Engineer: How does a small helical binder grip a surface where oily side chains lie among serines and glutamates? It has to cover the hydrophobic parts without stranding polar groups away from water. The target is Protein Smg homolog from a Chlorobiota bacterium.

Its sequence is: MFMYERIIKIIAEFLQHMQISGQPSGDKLQELERRGFTVVEISTALSWIAERIEAGNLIIRSQTSETSFKHRILNDIEKEVFSPEAWGLLVQYQELGILKQEHIEQIIDRGTLMNLYQADIHALSLLIIAIMFHQPESNHSMYRLLLQADERIH

The starting minibinder, 93 residues long, is: SKKDQGRFILYLILRVLDKLIKSDSEDNDEFEELRKIVEKILESDDDDEDMYESIKDIYDKVNDLFEKNKDSDESKELKAMLRLLRFFFIISN

Predicted starting complex, target first:
Amino acid sequence: MFMYERIIKIIAEFLQHMQISGQPSGDKLQELERRGFTVVEISTALSWIAERIEAGNLIIRSQTSETSFKHRILNDIEKEVFSPEAWGLLVQYQELGILKQEHIEQIIDRGTLMNLYQADIHALSLLIIAIMFHQPESNHSMYRLLLQADERIH
Amino acid sequence: SKKDQGRFILYLILRVLDKLIKSDSEDNDEFEELRKIVEKILESDDDDEDMYESIKDIYDKVNDLFEKNKDSDESKELKAMLRLLRFFFIISN
């Protein structure tokens, strides 16, 4: 698993935990460390979350996340682009507030243009990073932090 | 509680400091002193306001160390500590 995938996974799991419990707990942080995530990776994920909260771009909802916001309906061509598992992850990331509707549209458009077929979670993570974390205004510092914190690929 | 949240952040800070001290750095005396300060805070029975002020003091000390060590190998660990402490401020209001 590439470092970007590991950091996104930490973000998603921590946000899901905060929605269920209403506040962060050391139990989740200890669990992540026990699973082999480094403190550098965890702190990077928490920094991303903190920046979004501070900017007003992320609101943590403690419940009612199961209320139906209208999700994007895929046409027949788009359904072939993503594996069911990958599409489910995109929907989850949108519900958690990691991805906005415009990010979902960009990911679908990019996957279609690349002629992806049943893209898996790994290919999806690369698309998310390319679209969401590479943008100069909102994600520039986080992208640089990810490259500096734990670069195992030179 | 904010006290409990602060304590978990400080336990992670101790783990980072332990790694820095083990790396045989020239700044080990400063890292060991910071570790003692964090341990003293964790041993006290502080309330939420005392915890906030203690973490603010720790943040200032880590930031000073980070600025002195920007070009060193230790800068990544110091930056990680700043991220953890900043997260506490964001969730605490």

Analyst: Every structure and binding effect here is computed, not measured. Each design mutates the parent, meaning the best binder so far, which meets the target mainly through its own helices 1 and 4.

Engineer: On binder helix 4, I90 rests against target A50, I53 and E54. Should I expect I90V to leave binding intact, or change it?

Analyst: Change it, for the better, the prediction says, so this becomes the parent. Valine keeps the same partners with one carbon fewer, and may simply fit more easily.

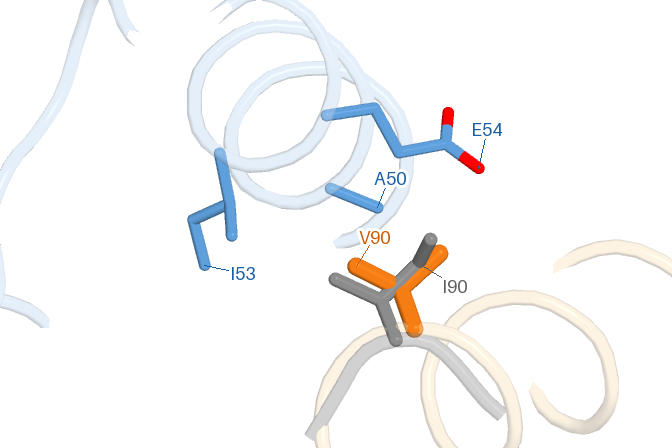
I90V beside target A50, I53 and E54, with the old side chain gray, the new one orange and target residues blue. Here and below, any dashes link polar atoms that lie close in one sampled model; the description keeps to bonds found in a majority of the models.

Engineer: Binder Q5 touches target P24, F8 meets target G26 and L29, L84 meets target S43, and F87 lies against target F14, L46 and I49. Does Q5N+F8L+L84F+F87Y improve complementarity?

Analyst: No, predicted binding worsens sharply. No reliable bound arrangement emerges, so contacts cannot tell us which mutation is responsible.

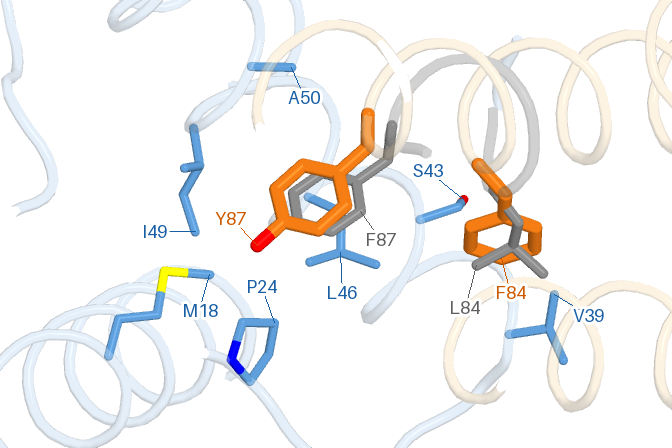
F87Y and L84F near target S43, L46, I49 and A50.

Engineer: V90Y replaces the valine beside target A50, I53 and E54. Would dropping it mean missing a better binder?

Analyst: No, drop it; modelled binding declines steeply, and the binder's placement becomes uncertain. Since valine also beats isoleucine, the likely problem is too little room for an aromatic ring.

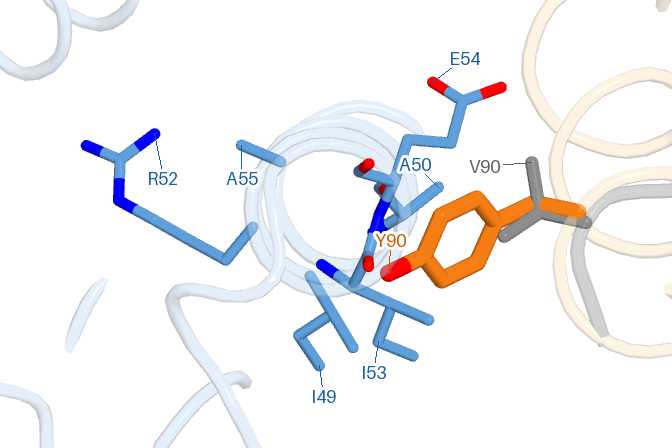
V90Y laid onto the parent's pose, near target A50, I53 and E54.

Engineer: Binder L84 contacts target S43, and F87 contacts target F14, L46 and I49. After L84I+F87M, does binding go down?

Analyst: Yes, it is predicted to go far down, with no dependable pose. Flexible methionine may be a poor substitute for a flat ring, though isoleucine's branching could also disturb the fit.

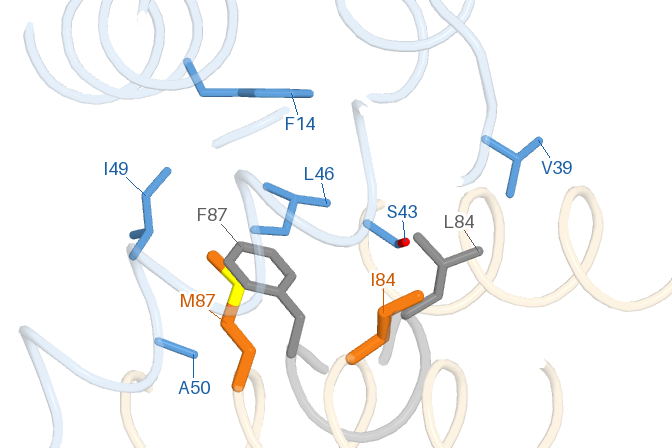
F87M and L84I near target F14, S43, L46 and I49.

Engineer: Q5L+A80L+F87V+V90A changes the binder's contacts with target P24, V40, the F14/L46/I49 patch and the A50/I53/E54 patch, respectively. Would you expect it to help engagement?

Analyst: No, it is expected to hinder engagement severely, and the complex is too uncertain to read. Shrinking binder positions 87 and 90 may remove packing, while leucine at 80 may crowd the interface.

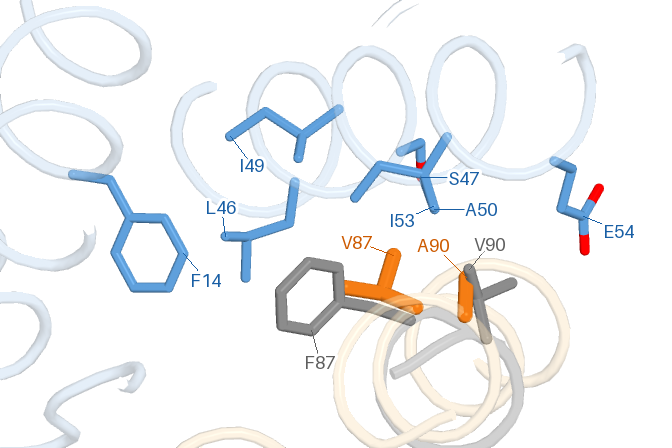
F87V and V90A near target F14, L46, I49 and I53.

Engineer: Next is Q5S+Y11Q+K76E+R83K. Q5 sits on target P24, Y11 grazes target E33, K76 grazes target H154, and R83 lies along target S43 and S47. What's the binding outcome?

Analyst: A predicted improvement, and all four mutations carry forward. K83 keeps arginine's partners, S5 brushes target Q23 and P24, Q11 brushes target G26 and L29, and E76 has no lasting contact. Binder F8 gains target F14, while binder A80 loses target V40. Smaller neighbours may let F8 settle in, but no mutation is isolated.

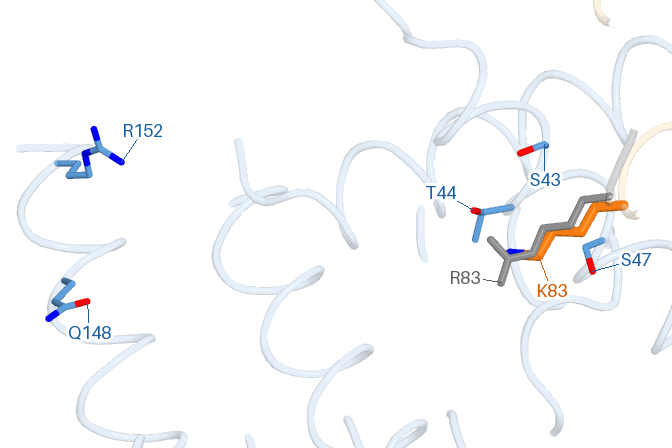
R83K near target S43, T44 and S47.

Engineer: Binder D4 skims target Q23 and P24, I9 skims target L46, and F87 covers target F14, L46 and I49. Should I expect D4N+I9Y+F87Y to preserve binding, or change it?

Analyst: Change it, much for the worse, by prediction. N4 makes no stable contact, Y9 presses on target L29 and L46, and Y87 trades target F14 for P24. Putting a hydroxyl into an oily patch may be costly, as may the added bulk at binder position 9.

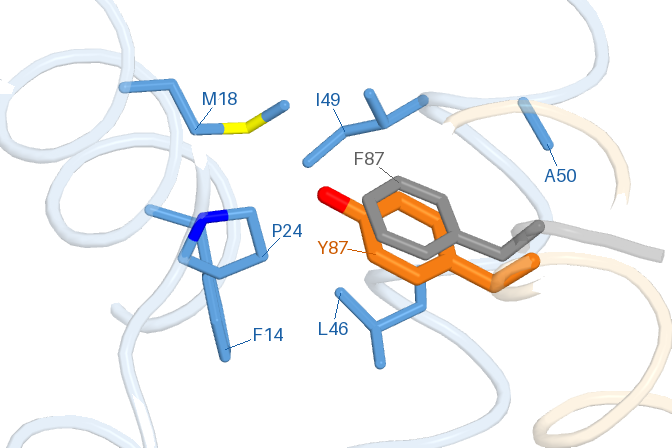
F87Y among target F14, P24, L46 and I49.

Engineer: Binder F8 now nestles among target F14, P24, S25 and L29, with V90 still on target A50, I53 and E54. Does F8Y+V90Y improve complementarity?

Analyst: No, computed binding is far worse, and the binder shifts. Y8 moves to target G26, L29 and Q30 and hydrogen-bonds to E33, while Y90 keeps only target I53. Binder S5 gains hydrogen bonds to the target backbone at P24 and S25, but binder F87 loses target I49. The new polar bonds apparently cannot repay the lost packing. V90Y is damaging alone, so F8Y's share is unclear.

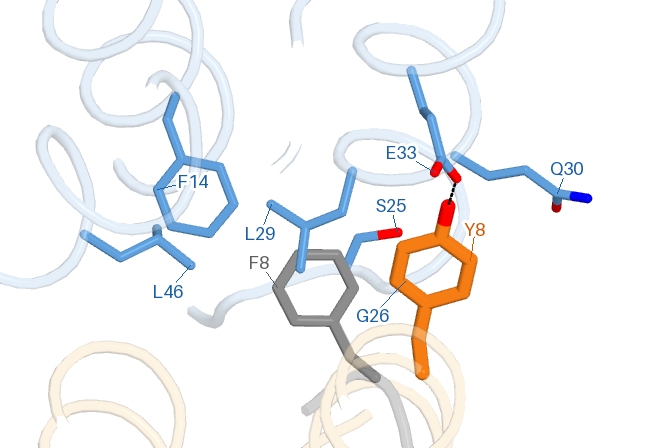
F8Y near target F14, G26, L29, Q30 and E33.

Engineer: D4Q+F8L+K83N alters a light touch on target Q23 and P24, the ring contact around target F14, and the contact with target S43 and S47. Would I miss a better binder by dropping it?

Analyst: No, predicted binding declines. Q4 has no consistent partner and L8 reaches only target G26, although N83 keeps both serines and binder A80 regains target V40. Losing the ring's broad contact is a plausible cause.

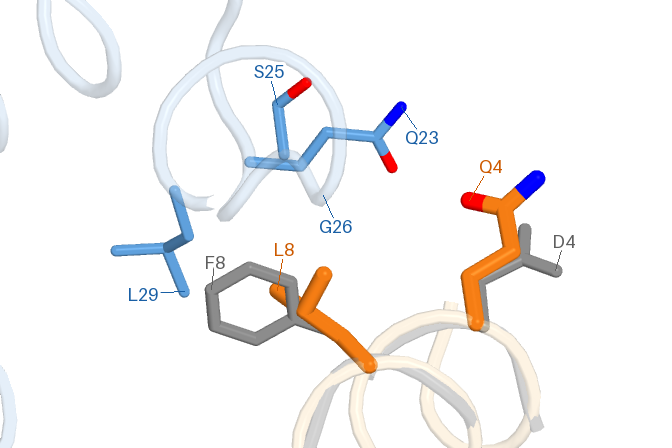
F8L and D4Q near target Q23, G26 and L29, with the old binder laid onto the new pose.

Engineer: Binder V16 leans on target V39, while Y59 and N63 on helix 3 have no regular target partners. Does binding go down after V16A+Y59R+N63L?

Analyst: No, it goes up in the prediction, making this the parent. A16 only grazes target V39, R59 brushes target H154, and L63 makes no persistent contact. Binder A80 recovers target V40. Alanine may allow closer seating, but these small changes do not clearly explain the gain.

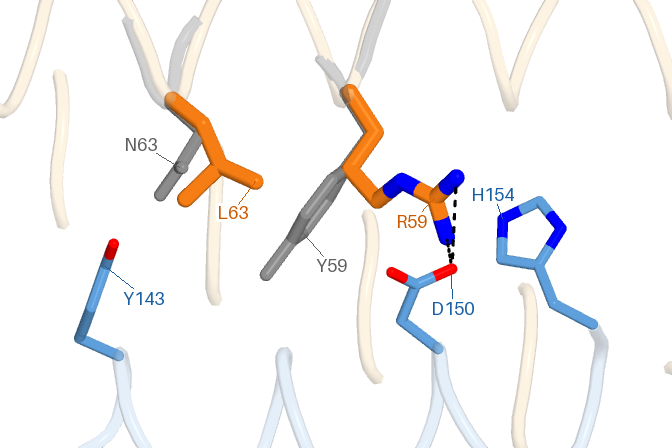
Y59R and N63L with target Y143, D150 and H154, the old binder laid onto the new pose.

Engineer: Binder E67 has no stable target contact, whereas F87 meets target F14, L46, I49 and A50. Would you expect E67Q+F87I to help engagement?

Analyst: No, modelled engagement suffers greatly, leaving no trustworthy pose. F87I is the likelier culprit, suggesting that this patch needs a ring's reach and shape as well as hydrophobicity.

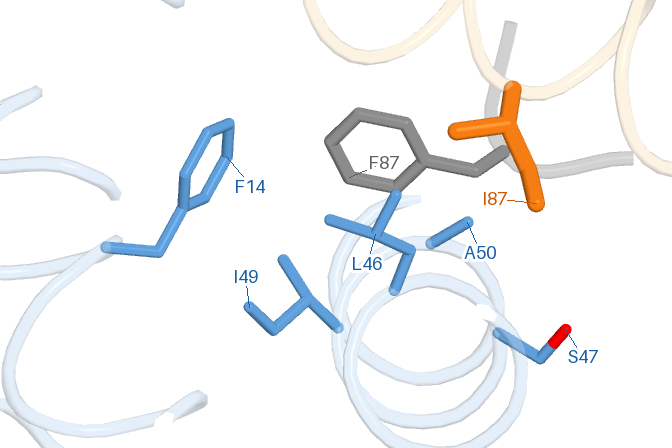
F87I beside target F14, L46, I49 and A50.

Engineer: Binder S5 just brushes target P24, and K19 has no lasting contact with the target. What's the binding outcome of S5T+K19Q?

Analyst: A computed improvement, so both join the parent. T5 now rests on target P24 and binder D4 on target Q23, while Q19 remains unengaged. Threonine's extra methyl probably suits the proline ring, although removing lysine's charge could contribute.

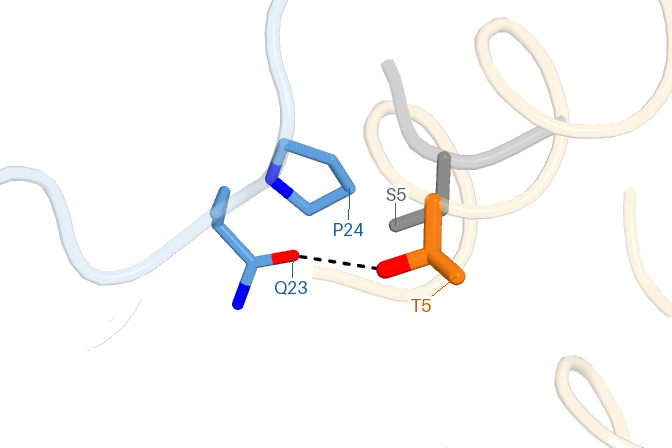
S5T beside target Q23 and P24.

Engineer: Binder F8 contacts target F14, P24, S25 and L29. Binder R15 lies over target L29 and forms a salt bridge with E33, while binder L82 has no steady target partner. Should F8N+R15Y+L82W leave binding intact, or change it?

Analyst: Change it, with a large predicted loss. The binder moves, leaving N8 on target G26 and Y15 on target V39. Binder L12 and I91 gain contacts, but D4 and A80 lose theirs. Giving up both the F8 ring and the salt bridge probably outweighs the gains.

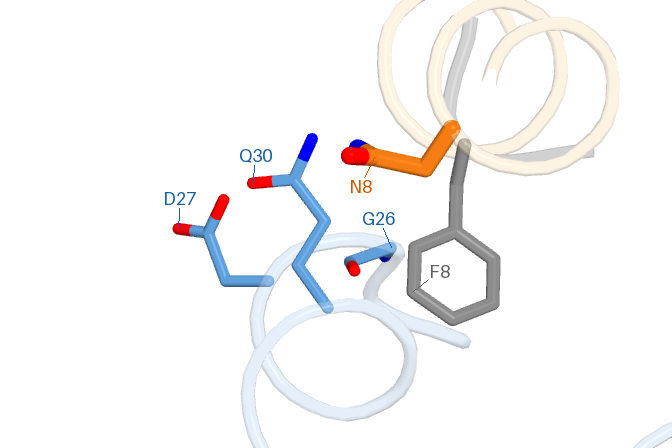
F8N near target G26, D27 and Q30, with the old binder laid onto the new pose.

Engineer: Binder S1 grazes target Q23, K79 has no firm contact, and F87 and V90 cover the target patches around L46 and I53. Does S1Q+K79I+F87L+V90Y improve complementarity?

Analyst: No, modelled binding worsens greatly, in a displaced pose. Q1 meets target Q23 and I79 skims target L146. L87 holds only target L46 and S47, and Y90 loses target I53. This fits too little side chain at binder position 87 and too much at 90.

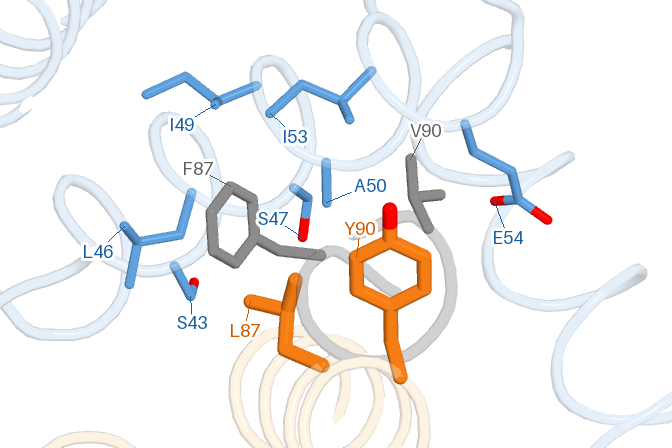
F87L and V90Y near target L46, S47, A50, I53 and E54.

Engineer: F8Y+A16Q+A80S+F87K replaces both rings touching target F14 and the alanines on target V39 and V40. Would leaving it out mean missing a better binder?

Analyst: No, leave it out; predicted binding falls steeply, with no credible placement. Each mutation adds polarity against hydrophobic residues, and burying lysine's charge could be especially costly.

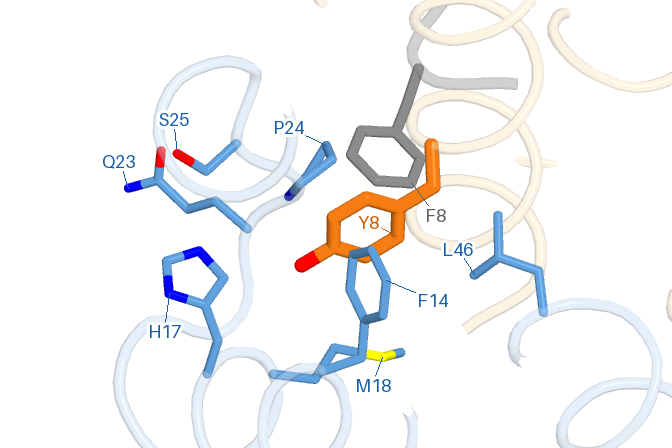
F8Y near target F14, M18, P24 and S25.

Engineer: Binder A16 sits on target V39, while D60 and L82 lack stable target contacts. After A16R+D60M+L82D, does binding go down?

Analyst: Yes, a long way in the prediction. R16 hydrogen-bonds to target S43, and the binder repositions. Its L84 gains target L46, but its D4, R15 and A80 lose packing against target Q23, E33 and V40, respectively. Arginine may be too long here, and aspartate at 82 might destabilize the binder's own fold.

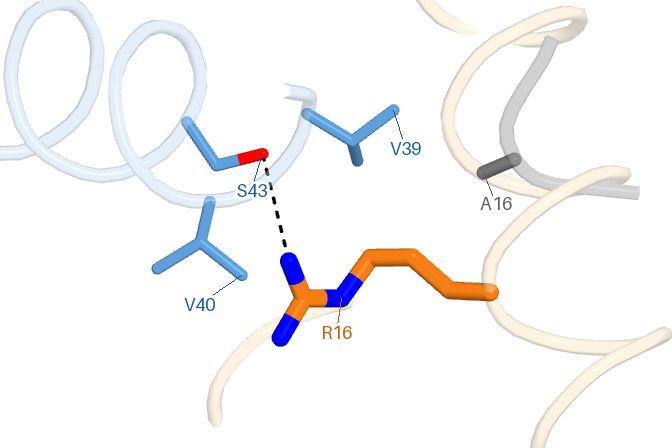
A16R near target V39, V40 and S43.

Engineer: Which design comes out best overall?

Analyst: The one carrying Q5T+Y11Q+V16A+K19Q+Y59R+N63L+K76E+R83K+I90V relative to the start. Its predicted binding is far better, and its interface is modelled with confidence.

Its sequence is: SKKDTGRFILQLILRALDQLIKSDSEDNDEFEELRKIVEKILESDDDDEDMYESIKDIRDKVLDLFEKNKDSDESEELKAMLKLLRFFFVISN

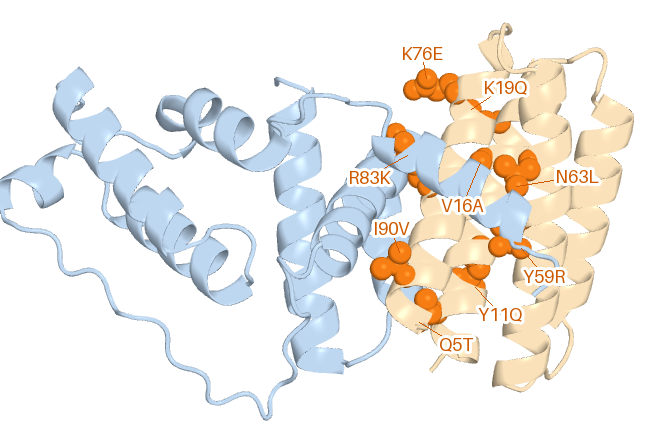
The final complex, with the target pale blue, the binder pale orange and side chains that differ from the start as orange spheres.

Engineer: So what does this target want from a binder?

Analyst: The predictions favor two binder phenylalanines: F87 against target F14, L46, I49 and A50, and F8 against target F14, P24, S25 and L29. Every design replacing either fares worse, though always alongside other mutations. The cleanest evidence is at binder position 90, where compact valine beats isoleucine and far outperforms tyrosine.

Around these, the favored binder places T5 on target P24, L12 on target L29, V39 and I42, and small A16 and A80 on target V39 and V40. Positive side chains serve the polar parts: binder R15 and R86 form salt bridges with target E33 and E54, and binder K83 hydrogen-bonds to target T44, though their separate contributions are untested.

The predictions argue against shrinking either ring or making it polar, against bulk at binder position 90 and possibly 16 and 80, and against trading hydrophobic packing for new hydrogen bonds.